Designing a minibinder for a YdhG-like protein

The chemical problem at this site is how to cover exposed aromatic and aliphatic side chains while satisfying the polar groups among them. The target, a YdhG-like domain-containing protein from Bacteroidota, presents tyrosines, a phenylalanine and a methionine on its strands, bordered by loops with lysines and accessible backbone. All structures and binding changes here are computed predictions, and none has been checked by measurement.

Target sequence: MGKKGAMPIFETVDDYIANQSEEAQGVLQELRAIIKEAVPDALELPNYKVPSFTLIRETKPEQQIMIAAYAKFISFYPFPAVVEQFEDELKDYKHGKGSVSFPFNKPLPKELIIKMIQFRKDEISNLN

Starting binder, 69 residues: EEEDLDEEEVKTKFMIKIRQSYSKIKNYKNREDPLKYFKKNYKGFDKELIEKNEDILKSLFDEIFFKKQ

The two are predicted to dock like this:
């Protein structure tokens, strides 16, 4: 069981990232930067063991997007409706109902990720 | 293989699903039974994974909904 097998409580997103493997750290920082580029005023929180991002202030925790490190990939959690909307663009990526997996050995699809985040932000705006 | 997830990866997977459904679970009138909620509302979701890890799911459910948030 590696360091990742235990999920300690983290005070910051920086702390979460520093406790992951070196491969995961690089991809996490890149994905974090993409999120900040898409929504410059997003709030970063390590809500319950994973990096979480509030795209619009004072919105509910279930509206946050999240990222998490696994042994061989980073998962991006933009919410089920977003994954459904971008299904065709995601055909080359393993994805679940509310998740997309980014393996460490493949470049992140920056423009697609930005579009997904912007779509999620618009969704949240329409619900509030 | 999906069945090779370690315990912490299972916890992460469950926690994220609970968080993505927070408002729906919070308003579910029998929220003390998270397995019933998941079976009813997540057709086709890994029922076997849920049933094999019921104690983990219940612990996370309690932590998210019954600890002060």
């Amino acid at each position: 069981m590696g360091k990742k097998g235990a999920m300690p409580i983290f005070e910051t997103v920086d702390d979460y990232i520093a406790n992951q493997s070196e491969e995961a750290q690089g991809v996490l920082q890149e994905l974090r930067a993409i999120i900040k580029e898409a929504v410059p005023d997003a709030l970063e929180l390590p809500n319950y063991k994973v990096p979480s991002f509030t795209l619009i202030r004072e919105t509910k925790p279930e509206q946050q997007i999240m990222i998490a490190a696994y042994a061989k990939f980073i998962s991006f959690y933009p919410f089920p409706a977003v994954v459904e909307q971008f299904e065709d663009e995601l055909k080359d990526y393993k994805h679940g109902k509310g998740s997309v997996s980014f393996p460490f050995n493949k470049p992140l699809p920056k423009e697609l990720i930005i579009k997904m985040i912007q779509f999620r932000k618009d969704e949240i705006s329409n619900l509030n | 293989e999906e069945e090779d997830l370690d315990e912490e990866e299972v916890k992460t997977k469950f926690m994220i699903k609970i968080r993505q459904s927070y408002s729906k679970i919070k308003n579910y009138k029998n929220r003390e039974d998270p397995l019933k909620y998941f079976k009813k509302n997540y057709k086709g979701f890994d029922k076997e994974l849920i049933e094999k890890n019921e104690d983990i799911l219940k612990s996370l459910f309690d932590e998210i909904f019954f600890k002060k948030q």

The binder initially docks mainly through helix 1, with E63 reaching in from helix 3. Each design is made from, and compared with, the best design so far. Residues belong to the binder unless marked as the target's.

1. If E9I+E63H is introduced, the predicted verdict for binding is impairment. E9 originally lies against target Y70 and hydrogen-bonds to the backbone of target A71, while E63 hydrogen-bonds to target Y48. Isoleucine cannot make the first bond and histidine may not reproduce the second, which could explain why no reliable binding mode emerges.

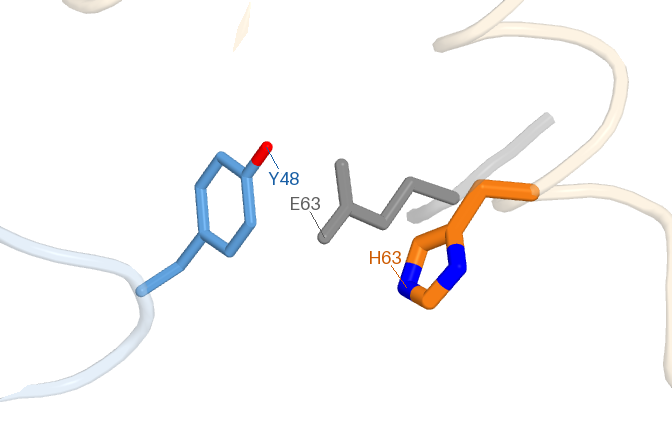
E63H beside target Y48, overlaid on the earlier pose, with the old side chain gray, the new one orange and target residues blue. Here and below, any dashes link polar atoms that lie close in one sampled model; the discussion ignores those that don't recur across predictions.

2. The predicted affinity conferred by T12S+E63G trails that of the starting design. Serine lacks the methyl group of T12, which rests on target Y70, and glycine removes the side chain that meets target Y48. The variant cannot be placed with confidence, plausibly because both tyrosines lose cover at once.

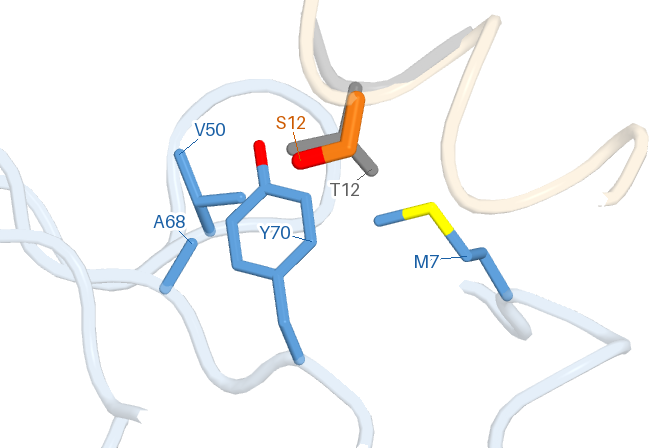
T12S on the earlier pose, near target V50, A68 and Y70.

3. What E8W+Q20R is expected to do to binding is reduce it. In helix 1, E8 only grazes target A6, whereas Q20 hydrogen-bonds to the backbone of target G98. A longer, charged arginine may miss that bond, or tryptophan may crowd the edge. The docking is too uncertain to tell.

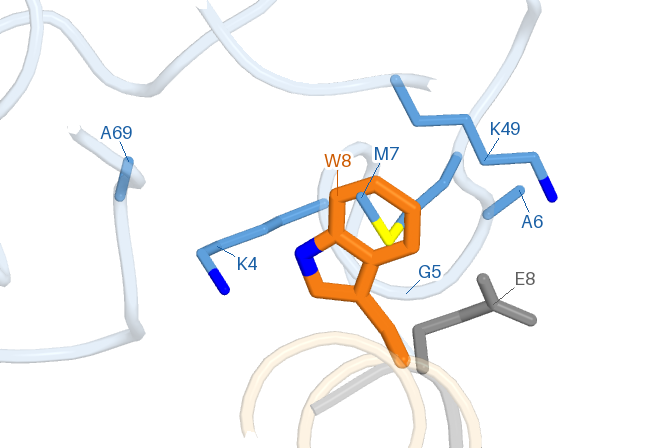
E8W on the earlier pose, near target A6, M7 and K49.

4. Predicted binding with E9M+M15E worsens. M15, midway along helix 1, normally nestles against target Y48 and V50, a patch where burying a carboxylate would probably be costly. Methionine at position 9 also cannot keep the hydrogen bond to target A71, and the complex has no dependable geometry.

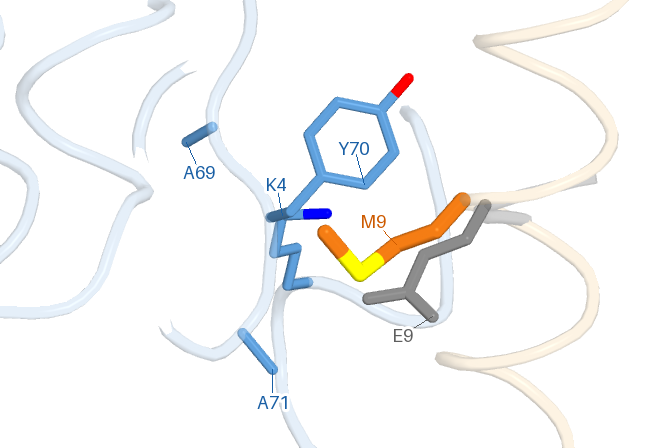
E9M on the earlier pose, beside target Y70 and A71.

5. With T12D+S23H, the computed verdict is weaker binding. T12 contacts target Y70, while S23, farther along helix 1, just brushes target K60 and E62. The new contacts are unresolved, but aspartate is a poor helix former and seems an awkward partner for an aromatic face.

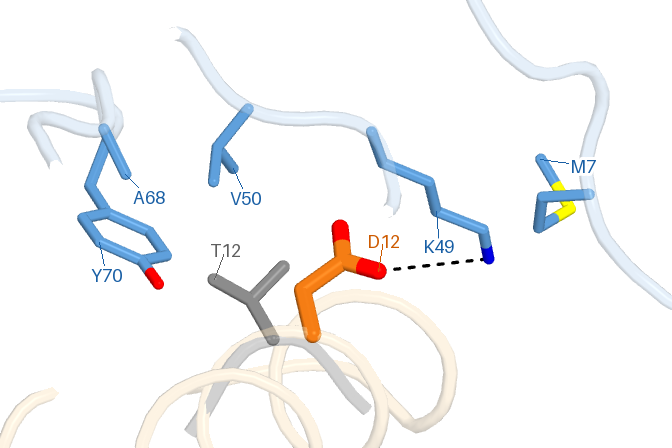
T12D with target K49, V50, A68 and Y70.

6. The modelled affinity of E9W+R19S falls below that of the starting design. R19 in helix 1 hydrogen-bonds to target S52, Q64 and the N47 backbone, and also leans on target M66. Serine is too short to span that network, a likely reason the binder finds no clear position, although E9W may contribute.

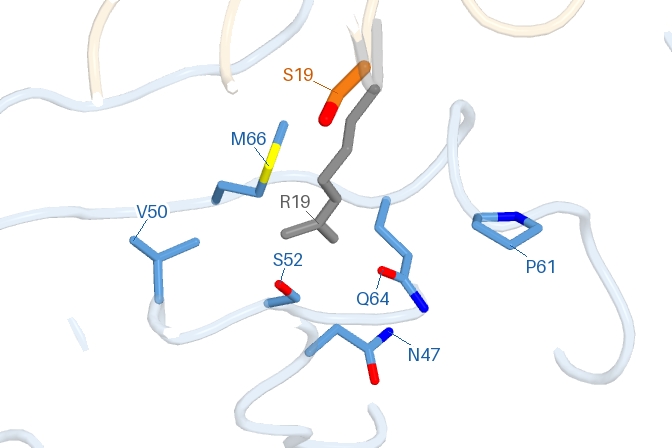
R19S on the earlier pose, facing target N47, S52, Q64 and M66.

7. E8M+E9Y does essentially nothing to predicted binding. The binder docks differently, however. M8 now lies against target Y48, K49 and V50, while Y9 leaves target Y70 for target M66, Y77 and F79 and hydrogen-bonds to the backbone of target E62. The new packing apparently only offsets what is given up, and the pair is not kept.

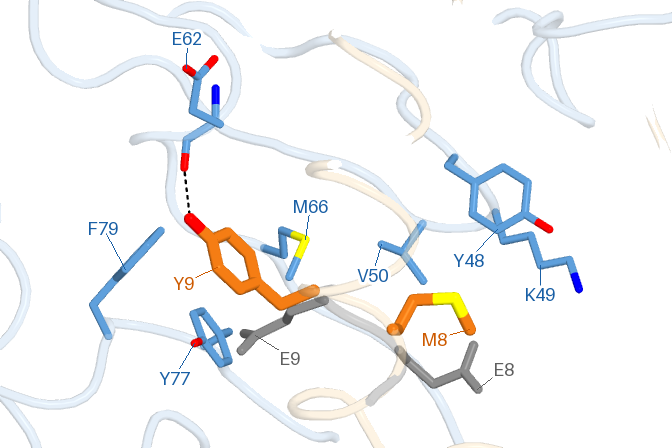
E8M+E9Y with target Y48, V50, E62, M66 and Y77, the old binder overlaid on the new pose.

8. Computed binding with E9I+Y22H holds. The pose again differs, with I9 settling on target M66, A68 and Y77. H22 has no lasting partner, where Y22 in helix 1 rested on target E62. As in design 7, a more hydrophobic residue 9 may draw the binder toward the strand patch without net benefit. The starting design stays.

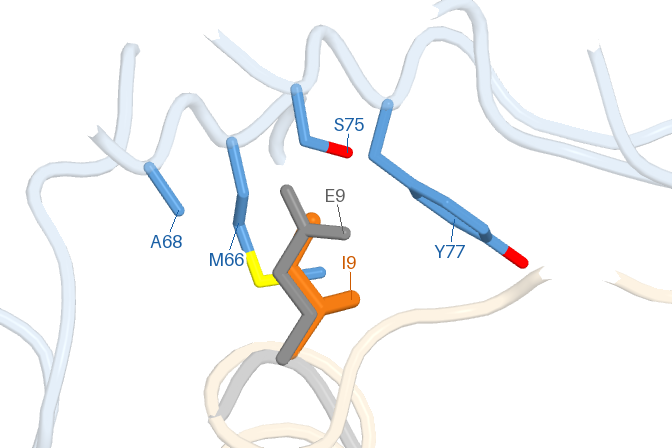
E9I with target M66, A68 and Y77, the old binder overlaid on the new pose.

9. If E8I+R19M goes in, binding is predicted to suffer. E8 has little contact to lose, so suspicion falls on position 19. Methionine mimics the aliphatic stem of arginine but cannot donate its hydrogen bonds. As with serine, no convincing complex forms, which suggests that the guanidinium group matters.

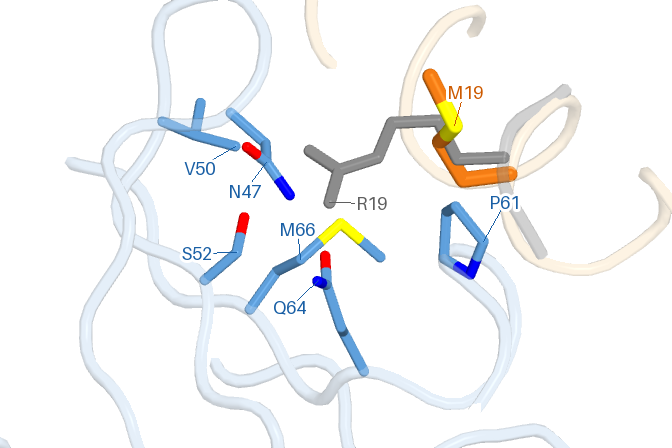
R19M on the earlier pose, facing target N47, S52, Q64 and M66.

10. The expected affinity of I16F+Y22R is lower than that of the starting design. I16, in the middle of helix 1, fits against target M66 and Y77, where a rigid phenyl ring may be too bulky. R22 could in principle pair with target E62, but there is no trustworthy pose to support that.

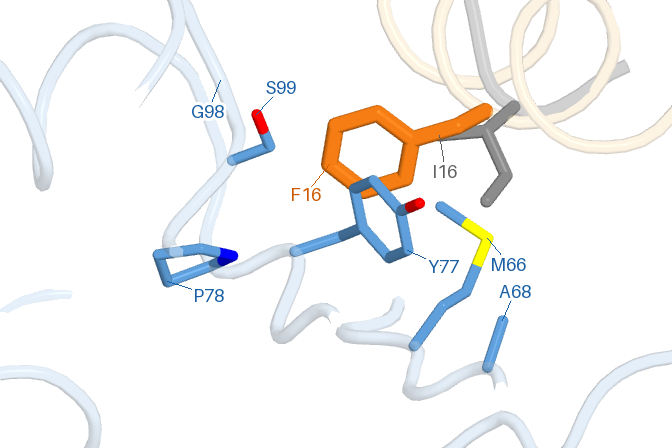
I16F on the earlier pose, near target M66, A68 and Y77.

11. What Q20V+S23K does to modelled binding is weaken it. Valine cannot make the side-chain hydrogen bond to target G98, and a lysine at position 23 could meet target K60 as readily as target E62. The placement is uncertain, though both this result and design 3 fit a preference for glutamine at position 20.

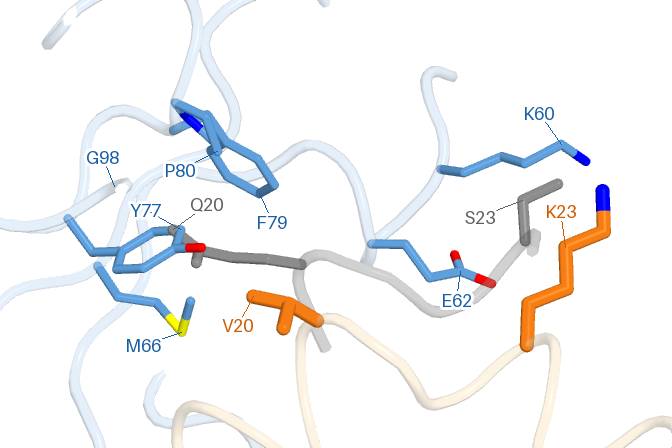
Q20V+S23K with target K60, E62, P80 and G98.

12. Binding with K17Y+Y22E is predicted to hold. Y17 in helix 1 loses the lysine's faint contact with target K97 and G98, and E22 only skims target P61 and E62. The binder shifts, bringing E2 onto target K94 and L5 onto target F73, which may compensate. Neither substitution is retained.

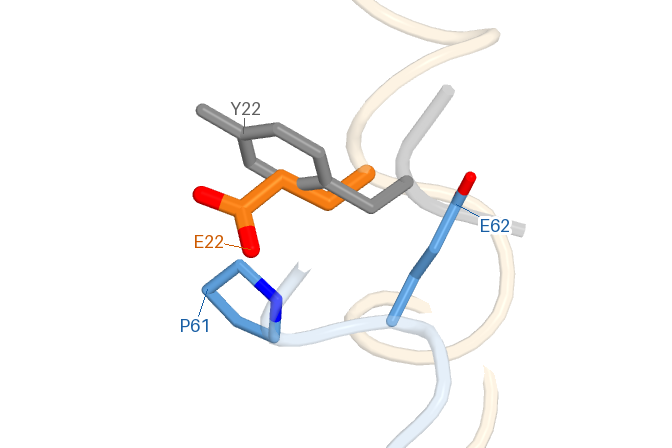
Y22E beside target P61 and E62.

13. For D6S+L60V, the computed verdict is no real change. Loop position 6 has no stable target contact with either side chain, and shortening L60 in helix 3 removes only a glancing touch on target Y48. Y22 picks up target P61, but these differences seem peripheral, and the starting design remains the best design so far.

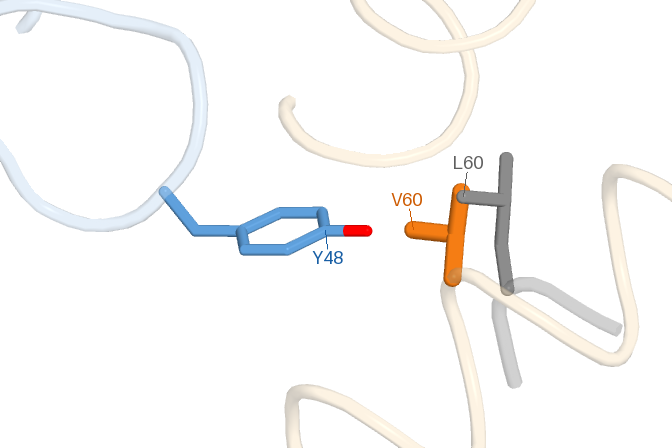
L60V near target Y48.

14. The predicted affinity conferred by L5F+K13A far exceeds that of the starting design. L5, in the loop before helix 1, has no steady partner, but F5 packs against target Y70 and F73. A13, like the lysine it replaces, hardly reaches target Y70. Elsewhere, E2 forms a salt bridge with target K94 and Q20 settles against target P80 and G98, while T12 eases off target Y70. The new aromatic cluster is an attractive explanation, but alanine may also stabilize helix 1, and the two effects are not separated. Both substitutions carry forward.

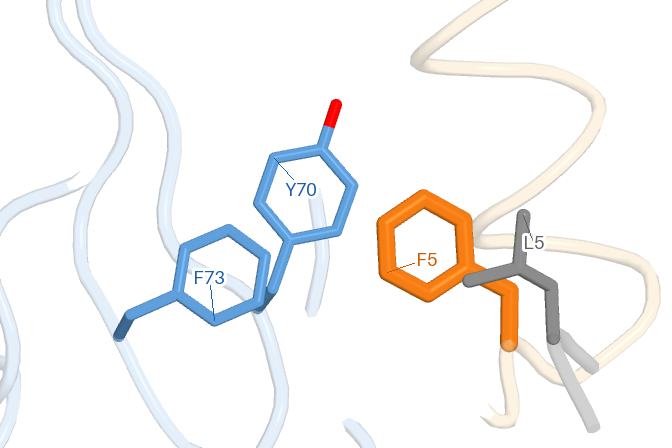
L5F with target Y70 and F73.

15. T12I+I16N is expected to reduce binding greatly relative to design 14. There, T12 makes only light contact, while I16 covers target V50, M66 and Y77. Asparagine would put a polar amide on this hydrophobic patch, probably the larger problem, although the added bulk of I12 may matter too. No credible pose remains, and the pair is dropped.

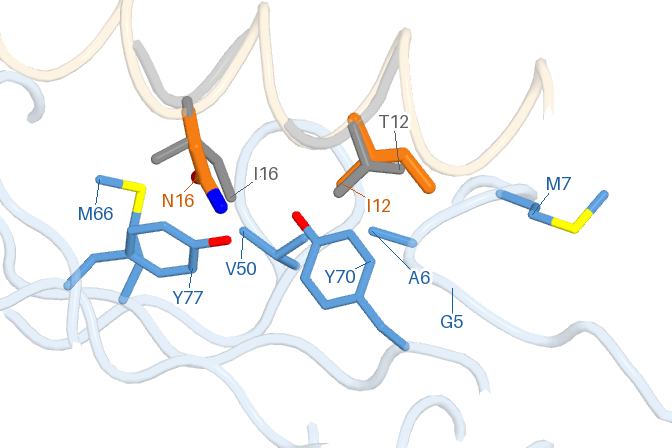
T12I+I16N on the earlier pose, with target V50, M66, Y70 and Y77.

16. Predicted binding with E8N+D46E improves. N8 gives up the contact that E8 makes with target M7 in design 14. In helix 3, E46 keeps the aspartate's hydrogen bond to the backbone of target K97 and adds packing against target G96. T12 returns to target Y70, and the N41 backbone hydrogen-bonds to target K97. The extra methylene may give a better reach to this loop, though E8N could share the credit. This becomes the best design so far.

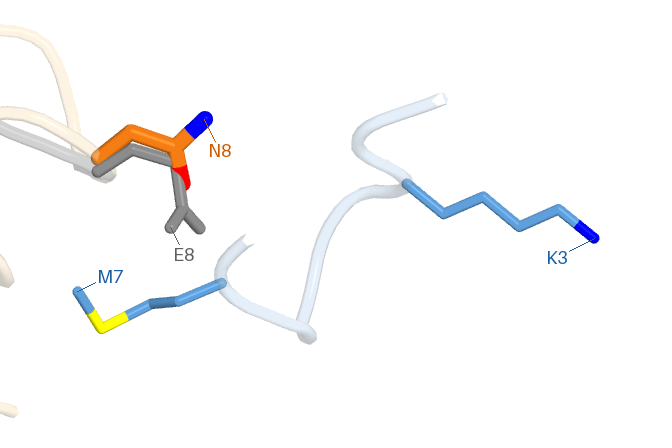
E8N near target K3 and M7.

17. If P34Q is added, the predicted verdict is improvement. Neither proline nor glutamine at this helix 2 position makes a persistent target contact, and the bond from N41 to target K97 disappears, so the contacts do not explain the gain. Restoring a backbone NH might help the helix form. The substitution is kept.

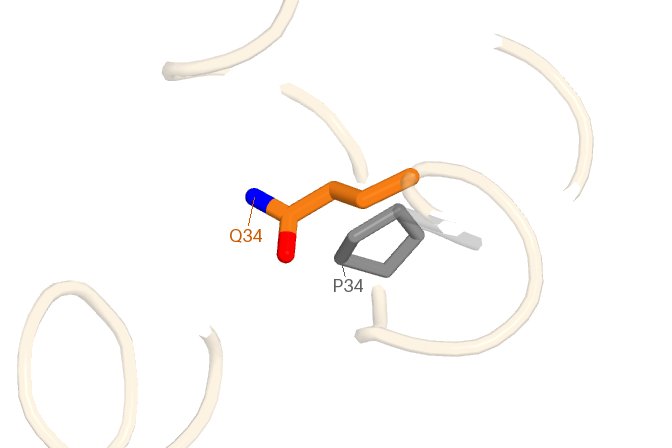
P34Q, with no target residue close enough to be drawn.

18. The computed affinity of I16P+K58L about equals that of design 17. P16 still touches target M66 and Y77 but no longer target V50, and position 58 in helix 3 stays out of the interface. The A13 and S23 backbones gain hydrogen bonds to target Y70 and E62, respectively, and E2 regains its salt bridge with target K94. Meanwhile, E9 loses its bond to target A71 and Y22 leaves target E62. Proline usually disturbs a helix, but its nonpolar ring and these exchanges may balance the cost. The pair is not kept.

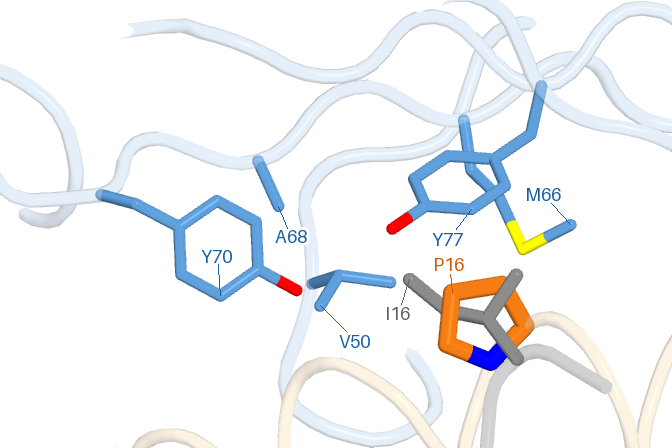
I16P with target V50, M66 and Y77.

The best design overall is design 17, which carries L5F+E8N+K13A+P34Q+D46E. It has a confidently modelled interface and is predicted to bind far better than the start.

Final sequence: EEEDFDENEVKTAFMIKIRQSYSKIKNYKNREDQLKYFKKNYKGFEKELIEKNEDILKSLFDEIFFKKQ

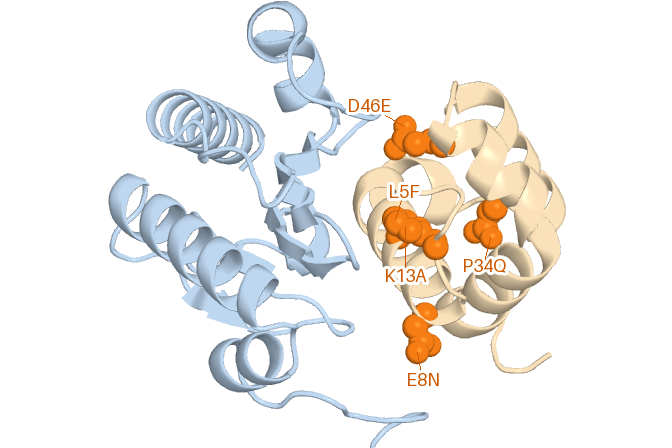
The final complex, with the target pale blue, the binder pale orange and side chains that differ from the start as orange spheres.

For this target, the predictions favor a helix with a nonpolar center and well-placed hydrogen bonds around it. M15 covers target Y48, and a compact hydrophobic residue at position 16 covers target V50, M66 and Y77. R19 supplies several donors for target N47, S52 and Q64, and Q20 offers an amide to the backbone of target G98. E9 and T12 meet target Y70, and Y22 rests on target E62.

Beyond that helix, the favored design places an aromatic residue 5 against target Y70 and F73 and an acidic N-terminus by target K94, with E1 making the salt bridge in the final model. Y42, F45 and E46 line the target loop from K94 to K97, and glutamine is preferred to proline at position 34.

The predictions argue against a carboxylate at position 12 or 15, asparagine or phenylalanine at 16, and replacing R19, Q20 or, in the starting design, E63. Hydrophobic residues at position 9 bring no predicted gain and can accompany a different pose. These cautions all come from paired substitutions, so the blame on any single residue remains an inference.